Reading a nanobody interface on an SGNH/GDSL hydrolase

The starting design is a 126-residue nanobody that sits against an SGNH/GDSL hydrolase family protein from Actinomycetes, mainly through its CDR2 loop and the adjoining framework. All structures here, and all effects on binding, come from computer prediction, with nothing measured at the bench.

Target sequence: MIRRAHDHGLQALGATILPFEGDSLGFYTPEREAARQALNRWIRTSGAYDGVVDFDAAVRDPQHPGRLLAAYDSGDGLHPNDAGMAAMAQAFPLKLLRR

Starting nanobody: EVQLVESGGGLVQPGGSLRLSCAASGRSFSTYNMAWFRQAPGQEREFVAGISQTGYFTLYADSVRGRFTNSRDNSKNTLYLQMNSLRAEDTAVYYCAALGGDDVRRVIRAENIDYWGQGTLVTVSS

Folding the sequences together gives this model.
């Protein structure tokens, strides 16, 4: 995917995966959280992307990083509410300068 | 309205690491998108890394992806550039840059920069 985007002159952006501890569907396990953190670390630091939008950091609870911030939680531990969606939308990718 | 002072430059061996800092004085650091540029002798300033006002979006030049990480601490009015796996081609004067205004449509280009620092020299040599 990323090589194909670069072959066509496109920019590739990575986005981190939102937390889901306490989700109403019961998908959370400690193993899945460890996997999410490992994947997010790779997204942030691997160099695979031209830029990274850190949605996880934007909406997580800093005291409990596996959970959405309560003010942003729609109530199911999984989907952001309107305020959480606004916080995510306020992230705006900066374009890379060309010479 | 804002003054930028870079520090942390120096001589380092290839493969080494260096961390640059950019201290901002004045109000409103958190309202600026920030960037690092660099200039090697005989070259124009080139974009290195960008970071949004909140720090939640980061962008890198192809030549530094995976090696450099920019970050900011708005409580300390400071921008950072962690440079790992340094190469001779990274030798340059590194500049801190601030870009104000609506970042939804702004492009990080040298001609769009509102404030520049004075630069700090990084030399990568064995």

Residues are numbered sequentially along each chain, without an antibody numbering scheme. The nanobody's Tyr56, Thr58 and Tyr60 form backbone hydrogen bonds with the target's Asp54, Val52 and Asp50, respectively, much as neighboring strands do in a sheet. Its Arg65 makes a salt bridge with that same Asp50, while its Phe57 and several CDR3 residues rest on nearby, largely nonpolar surface. Each candidate alters the nanobody and is compared with the baseline, the best design up to that point.

Q: Val104 in CDR3 rests against the target's Phe92. What does V104A do?

A: The candidate is a poorer predicted binder, and it cannot be placed on the target with confidence. Alanine probably offers too little surface to cover the aromatic ring.

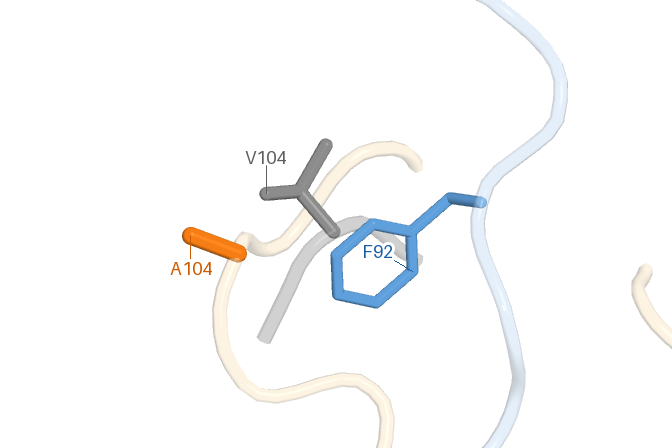
V104A laid onto the earlier design's pose near the target's Phe92, with the old side chain gray, the new one orange and target residues blue. Only one of the repeated predictions is pictured each time, with dashes for its possible hydrogen bonds; the description keeps to bonds found in a majority of the models.

Q: Phe57 in CDR2 touches the target's Leu13, Gly51, Val52, Val53, Pro93 and Leu94. How does F57Y fare?

A: It underperforms in silico, with no reliable binding arrangement. The added hydroxyl lengthens the side chain and needs a hydrogen-bond partner, which this greasy patch may not supply.

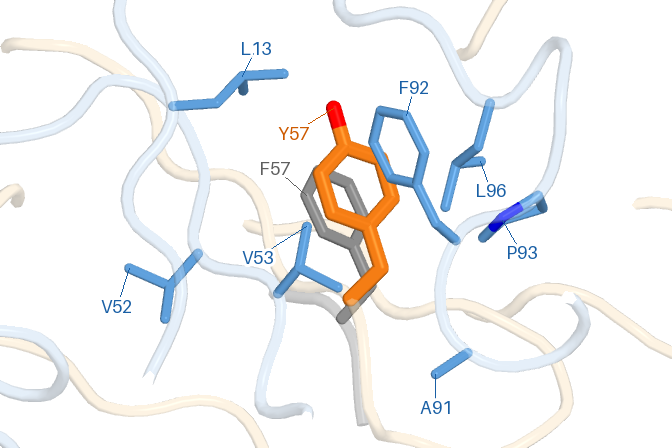
F57Y among target residues including Leu13, Val52, Val53 and Phe92.

Q: Asp103 in CDR3 has no lasting contact with the target. What follows from D103Y?

A: Predicted affinity is lower, and the placement becomes uncertain. No lost contact explains this, though the aspartate might help shape its own loop.

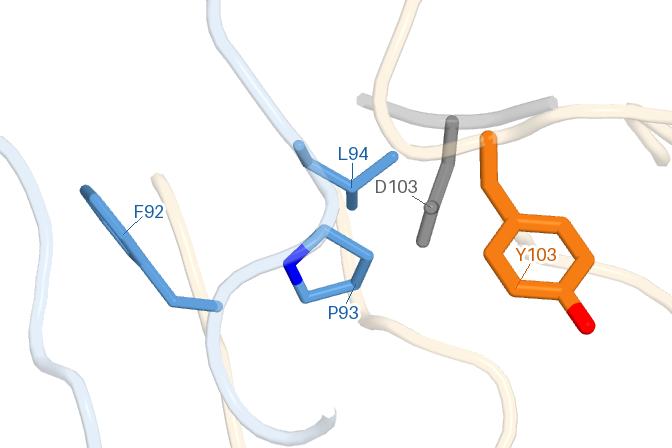
D103Y with the target's Phe92, Pro93 and Leu94.

Q: Leu59 in CDR2 lies against the target's Asp50 and Leu96. What happens when L59Y is paired with D103T, at that noncontacting CDR3 position?

A: The pair is expected to give a weaker binder, and no dependable pose emerges. Tyrosine may be too bulky or the loop may miss its aspartate, but the two effects cannot be separated.

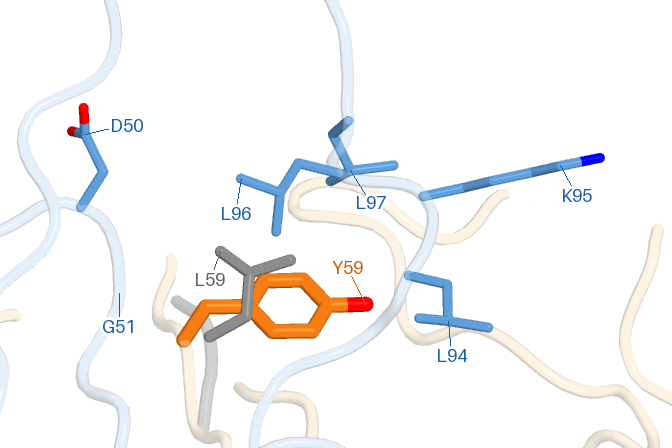
L59Y near the target's Asp50, Leu94 and Leu96.

Q: F57I and L59M together alter the nanobody's contacts with the target's Leu13 and Val53 region and with its Asp50 and Leu96. How does this all-nonpolar exchange compare?

A: Predicted affinity is far lower, and the docking is unresolved. Shape seems to matter as well as hydrophobicity, although neither substitution can be blamed individually.

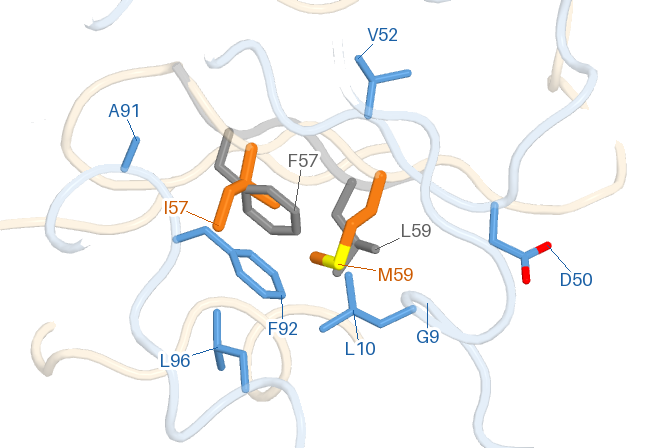
F57I and L59M with target residues including Leu10, Val52, Phe92 and Leu96.

Q: The nanobody's Gly50, in CDR2, only grazes the target's Leu94. What is the effect of G50D?

A: This is a poorer predicted binder, lacking a trustworthy pose. A charged side chain where there was none could crowd the nanobody's own residues or be stranded near nonpolar surface.

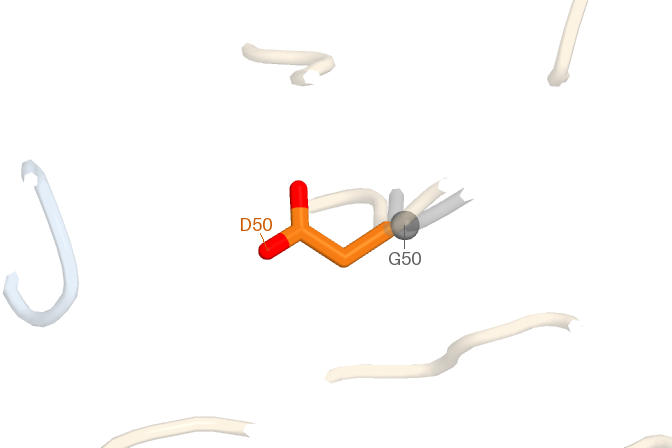
G50D, with no target residue close enough to be drawn.

Q: Tyr56 in CDR2 bonds through its backbone to the target's Asp54 and leans on the target's Ala57 and Ala58. What comes of Y56D?

A: The candidate underperforms badly in silico and finds no convincing position. Aspartate gives up the ring's broad surface and brings negative charge near the target's Asp54, and either could hurt.

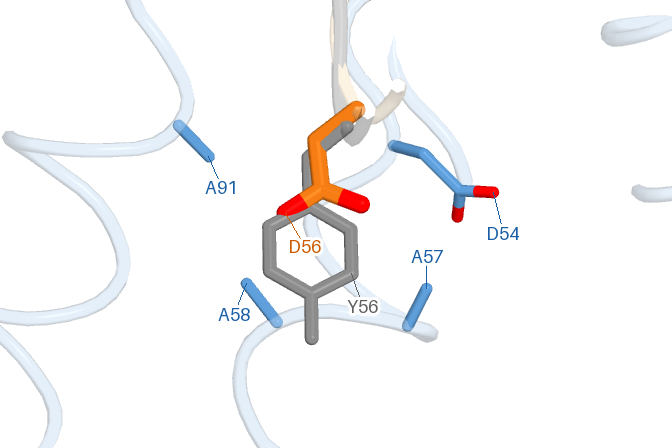
Y56D beside the target's Asp54, Ala57, Ala58 and Ala91.

Q: How about Y56V, which sets an uncharged side chain where tyrosine meets those target alanines?

A: It is expected to be a much weaker binder, again without a settled pose. Charge therefore cannot be the whole story, and the missing ring is the likelier common cause.

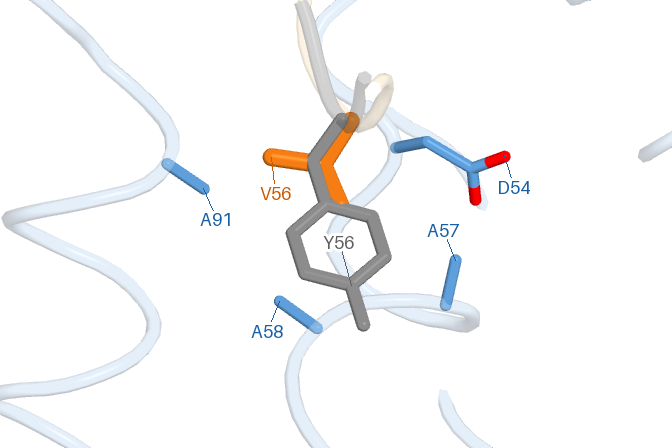
Y56V with the target's Asp54, Ala57, Ala58 and Ala91.

Q: And Y56E, which replaces the same ring with a side chain longer than aspartate?

A: Predicted affinity is far lower, and the complex is poorly defined. Reach apparently cannot stand in for a flat face against the target's small helical alanines.

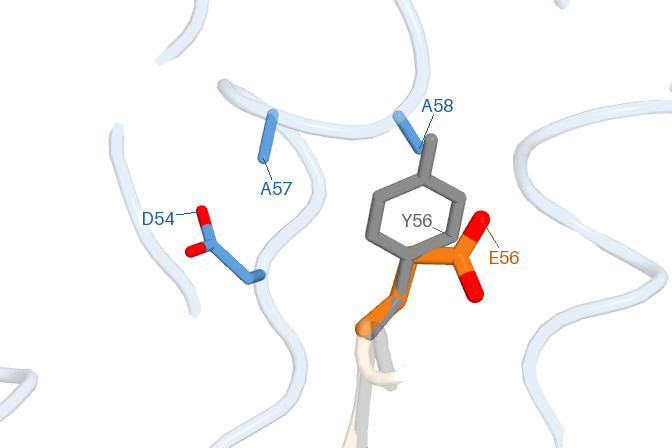
Y56E laid onto the earlier design's pose, near the target's Asp54, Ala57 and Ala58.

Q: Leu59 touches the target's Asp50 and Leu96 from between two backbone-bonded neighbors. What does L59P do?

A: The result is a much poorer predicted binder with no secure placement. Proline restricts the backbone and lacks an amide hydrogen, so it may distort this paired stretch as well as forfeit leucine's fit.

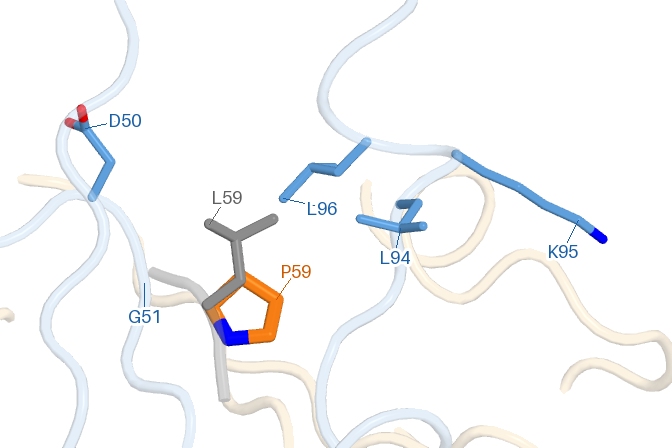
L59P near the target's Asp50, Gly51 and Leu96.

Q: D103N exchanges the noncontacting CDR3 aspartate for a neutral residue of nearly the same shape. How does it compare?

A: It underperforms by a wide margin in silico, and its position is in doubt. The contacts offer no explanation. Every replacement tried here removes a negative charge, so that charge may support the loop or attract the target from a distance.

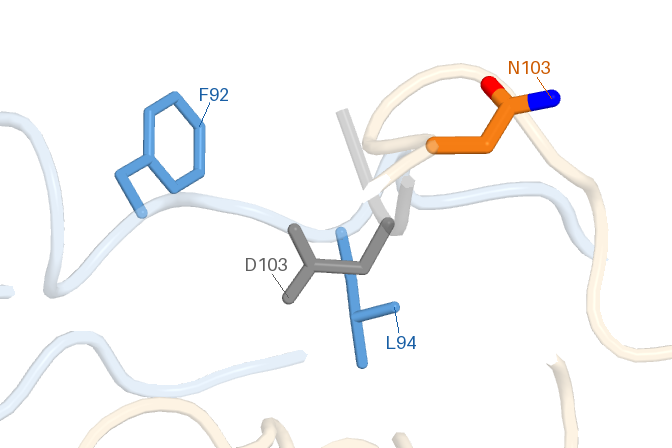
D103N with the target's Phe92 and Leu94.

Q: Ile108 in CDR3 sits against the target's Leu94. What happens with I108Y?

A: The candidate is a better predicted binder and becomes the baseline. The nanobody shifts on the target, and Tyr108 rests on the target's Gly9 and hydrogen bonds to its backbone. The nanobody's Phe57 also picks up the target's Leu10, and its Arg65 now packs against the target's Asp50. The benefit may lie in this overall reseating as much as in the tyrosine's own contacts.

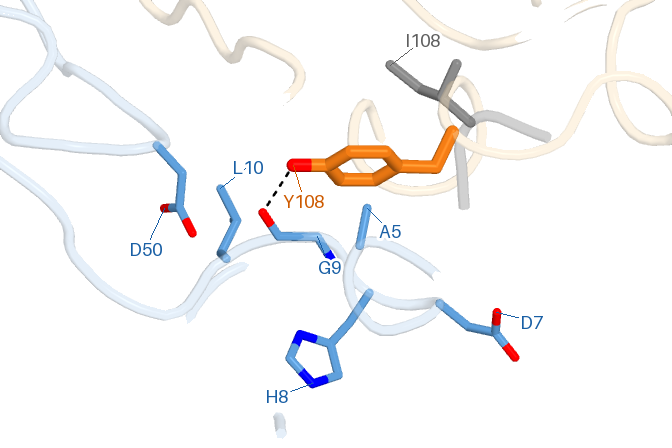
I108Y near the target's His8, Gly9 and Leu10, with the old binder laid onto the new pose.

Q: Phe57 now touches the target's Leu10, Leu13, Gly51, Val52, Val53, Phe92 and Leu96, and Arg109 in CDR3 packs and forms a salt bridge with the target's Asp7. What do F57L and R109H do together?

A: They outperform the baseline in silico, and both are carried forward alongside I108Y. Leu57 touches just the target's Val53 and Phe92, His109 holds no steady contact, and the nanobody's Arg105 gains a hydrogen bond to the backbone of the target's Leu96. A smaller residue at 57 may let the surfaces settle together, but neither substitution can claim the credit alone.

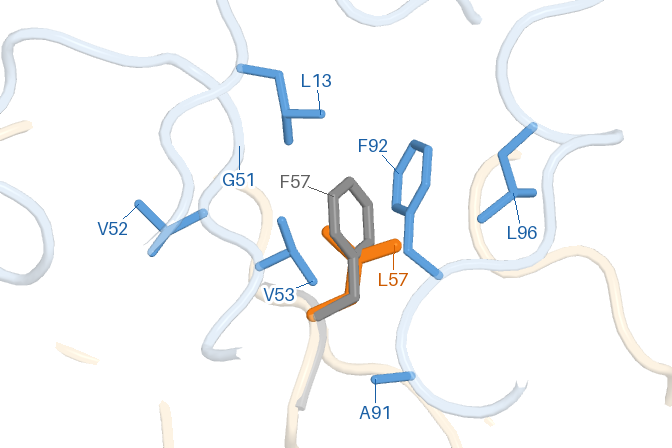
F57L among target residues including Leu13, Val53, Phe92 and Leu96.

Q: In this baseline, Tyr108 merely brushes the target's His8, Gly9 and Leu10. What is the effect of Y108S?

A: Predicted affinity is about the same, and the baseline keeps its tyrosine. Serine makes no persistent contact, so the ring seems to contribute little at this stage. A residue that helps when introduced need not stay important once others change.

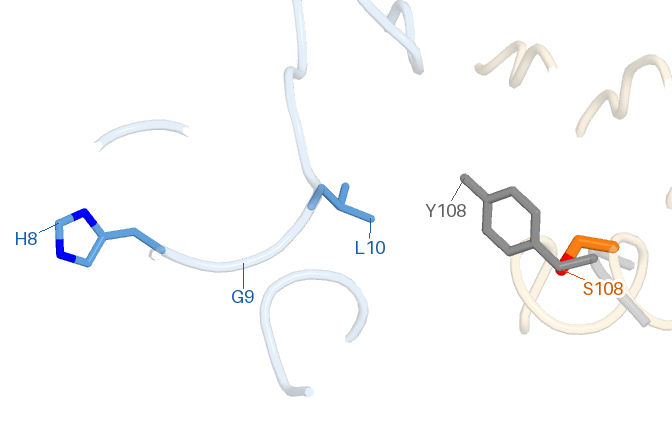
Y108S beside the target's His8, Gly9 and Leu10.

Q: Asp102 in CDR3 now forms a salt bridge with the target's Lys95. How does D102G fare?

A: It is expected to be a far weaker binder, and no firm pose is found. Glycine removes the charge pair and probably loosens the loop too.

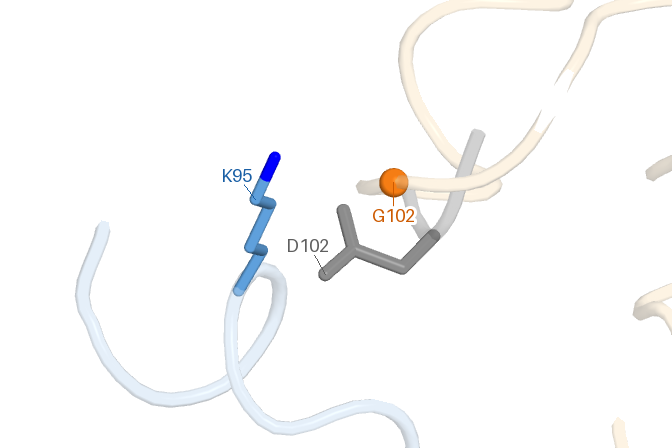
D102G with the target's Lys95.

Q: Leu57 nestles against the target's Val53 and Phe92. What follows from L57Y?

A: The candidate is a much poorer predicted binder. Tyr57 keeps those contacts and adds the target's Gly51, Val52 and Leu96. The nanobody's Arg65 gains a salt bridge with the target's Asp50, and its Arg105 trades the backbone of the target's Leu96 for that of Lys95. More contact need not mean better fit: as with F57Y, a long, polar-tipped ring seems ill suited to this patch.

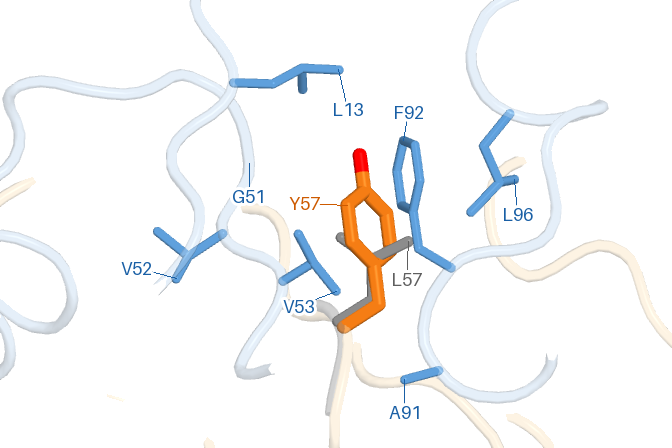
L57Y among target residues including Val52, Val53, Phe92 and Leu96.

Q: What about L57I, which puts leucine's isomer at the same site by the target's Val53 and Phe92?

A: Predicted affinity is lower. Ile57 touches the same residues, and the nanobody's Arg65 gains a salt bridge with the target's Asp50, so the contacts do not account for the decline. Branching next to the backbone may fit less comfortably, which would also agree with the earlier candidate containing F57I.

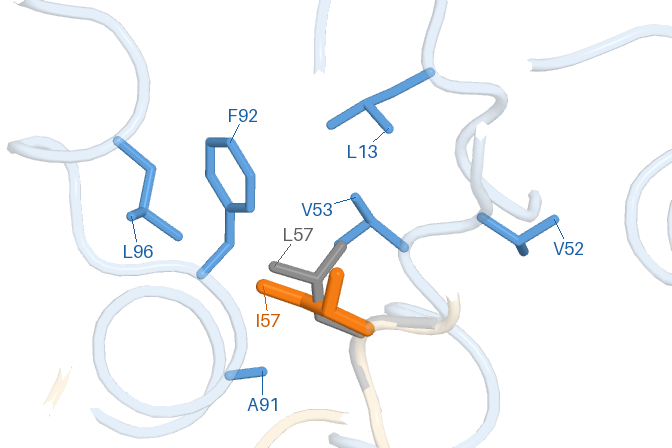
L57I with target residues including Leu13, Val53 and Phe92.

Q: D102R reverses the charge of the aspartate paired with the target's Lys95. What does that do?

A: It underperforms in silico. Arg102 makes only glancing contact with the lysine, as might be expected of like charges. Both substitutions here lose the salt bridge, and the milder penalty with arginine suggests that glycine's flexibility carries an extra cost.

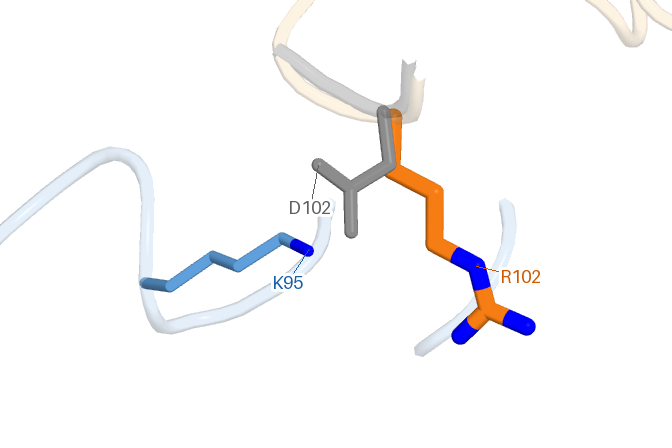
D102R with the target's Lys95.

Q: Thr58 in CDR2 shares a backbone hydrogen bond with the target's Val52. How does T58M compare?

A: It is expected to be a stronger binder and becomes the baseline. Met58 keeps the backbone bond, while the nanobody's Thr69 comes to rest on the target's Thr45 and its Tyr108 on the target's His6. Methionine gains no contact of its own, so the effect may be indirect, perhaps a small adjustment in how the nanobody sits.

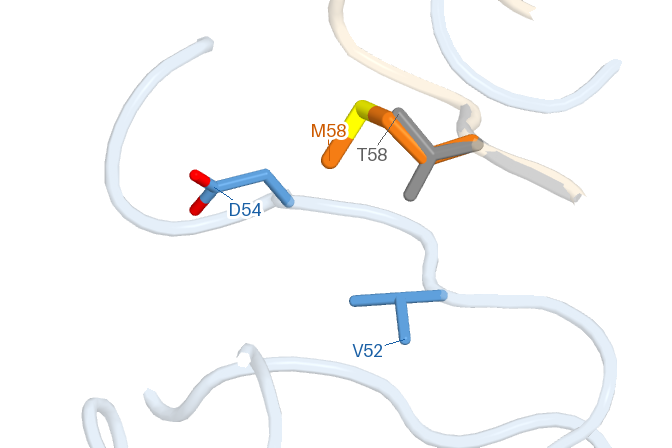
T58M near the target's Val52 and Asp54.

The best design overall carries F57L, T58M, I108Y and R109H. It is a far better predicted binder than the starting nanobody, though its modelled interface is only moderately confident.

Final nanobody: EVQLVESGGGLVQPGGSLRLSCAASGRSFSTYNMAWFRQAPGQEREFVAGISQTGYLMLYADSVRGRFTNSRDNSKNTLYLQMNSLRAEDTAVYYCAALGGDDVRRVYHAENIDYWGQGTLVTVSS

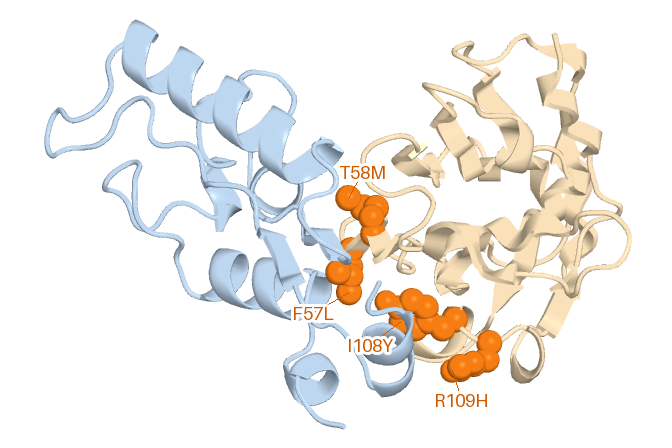
The whole final complex, with the target pale blue, the nanobody pale orange and side chains that differ from the start as orange spheres.

What the predictions favor on this target is an extended binder segment that pairs its backbone with the target's Asp50, Val52 and Asp54, through nanobody positions 60, 58 and 56. Along it, they prefer tyrosine at 56 over the target's Ala57, Ala58 and Ala91, leucine at 57 against the target's Val53 and Phe92, and methionine over threonine at 58. Leucine stays at 59, where it finally meets the target's Leu10. The nanobody's Arg65, never varied, bonds to the target's backbone from Gly47 to Tyr49.

In CDR3, the predictions favor an acidic residue at 102 facing the target's Lys95, with the nanobody's Arg105 lying on the target's Leu96. On the starting design they also prefer aspartate at 103 and valine at 104, whereas position 108 later accepts either tyrosine or serine. They disfavor small or acidic replacements at binder position 56, tyrosine or isoleucine at 57, proline at 59, aspartate at 50, and loss of the negative charge at 102 or 103.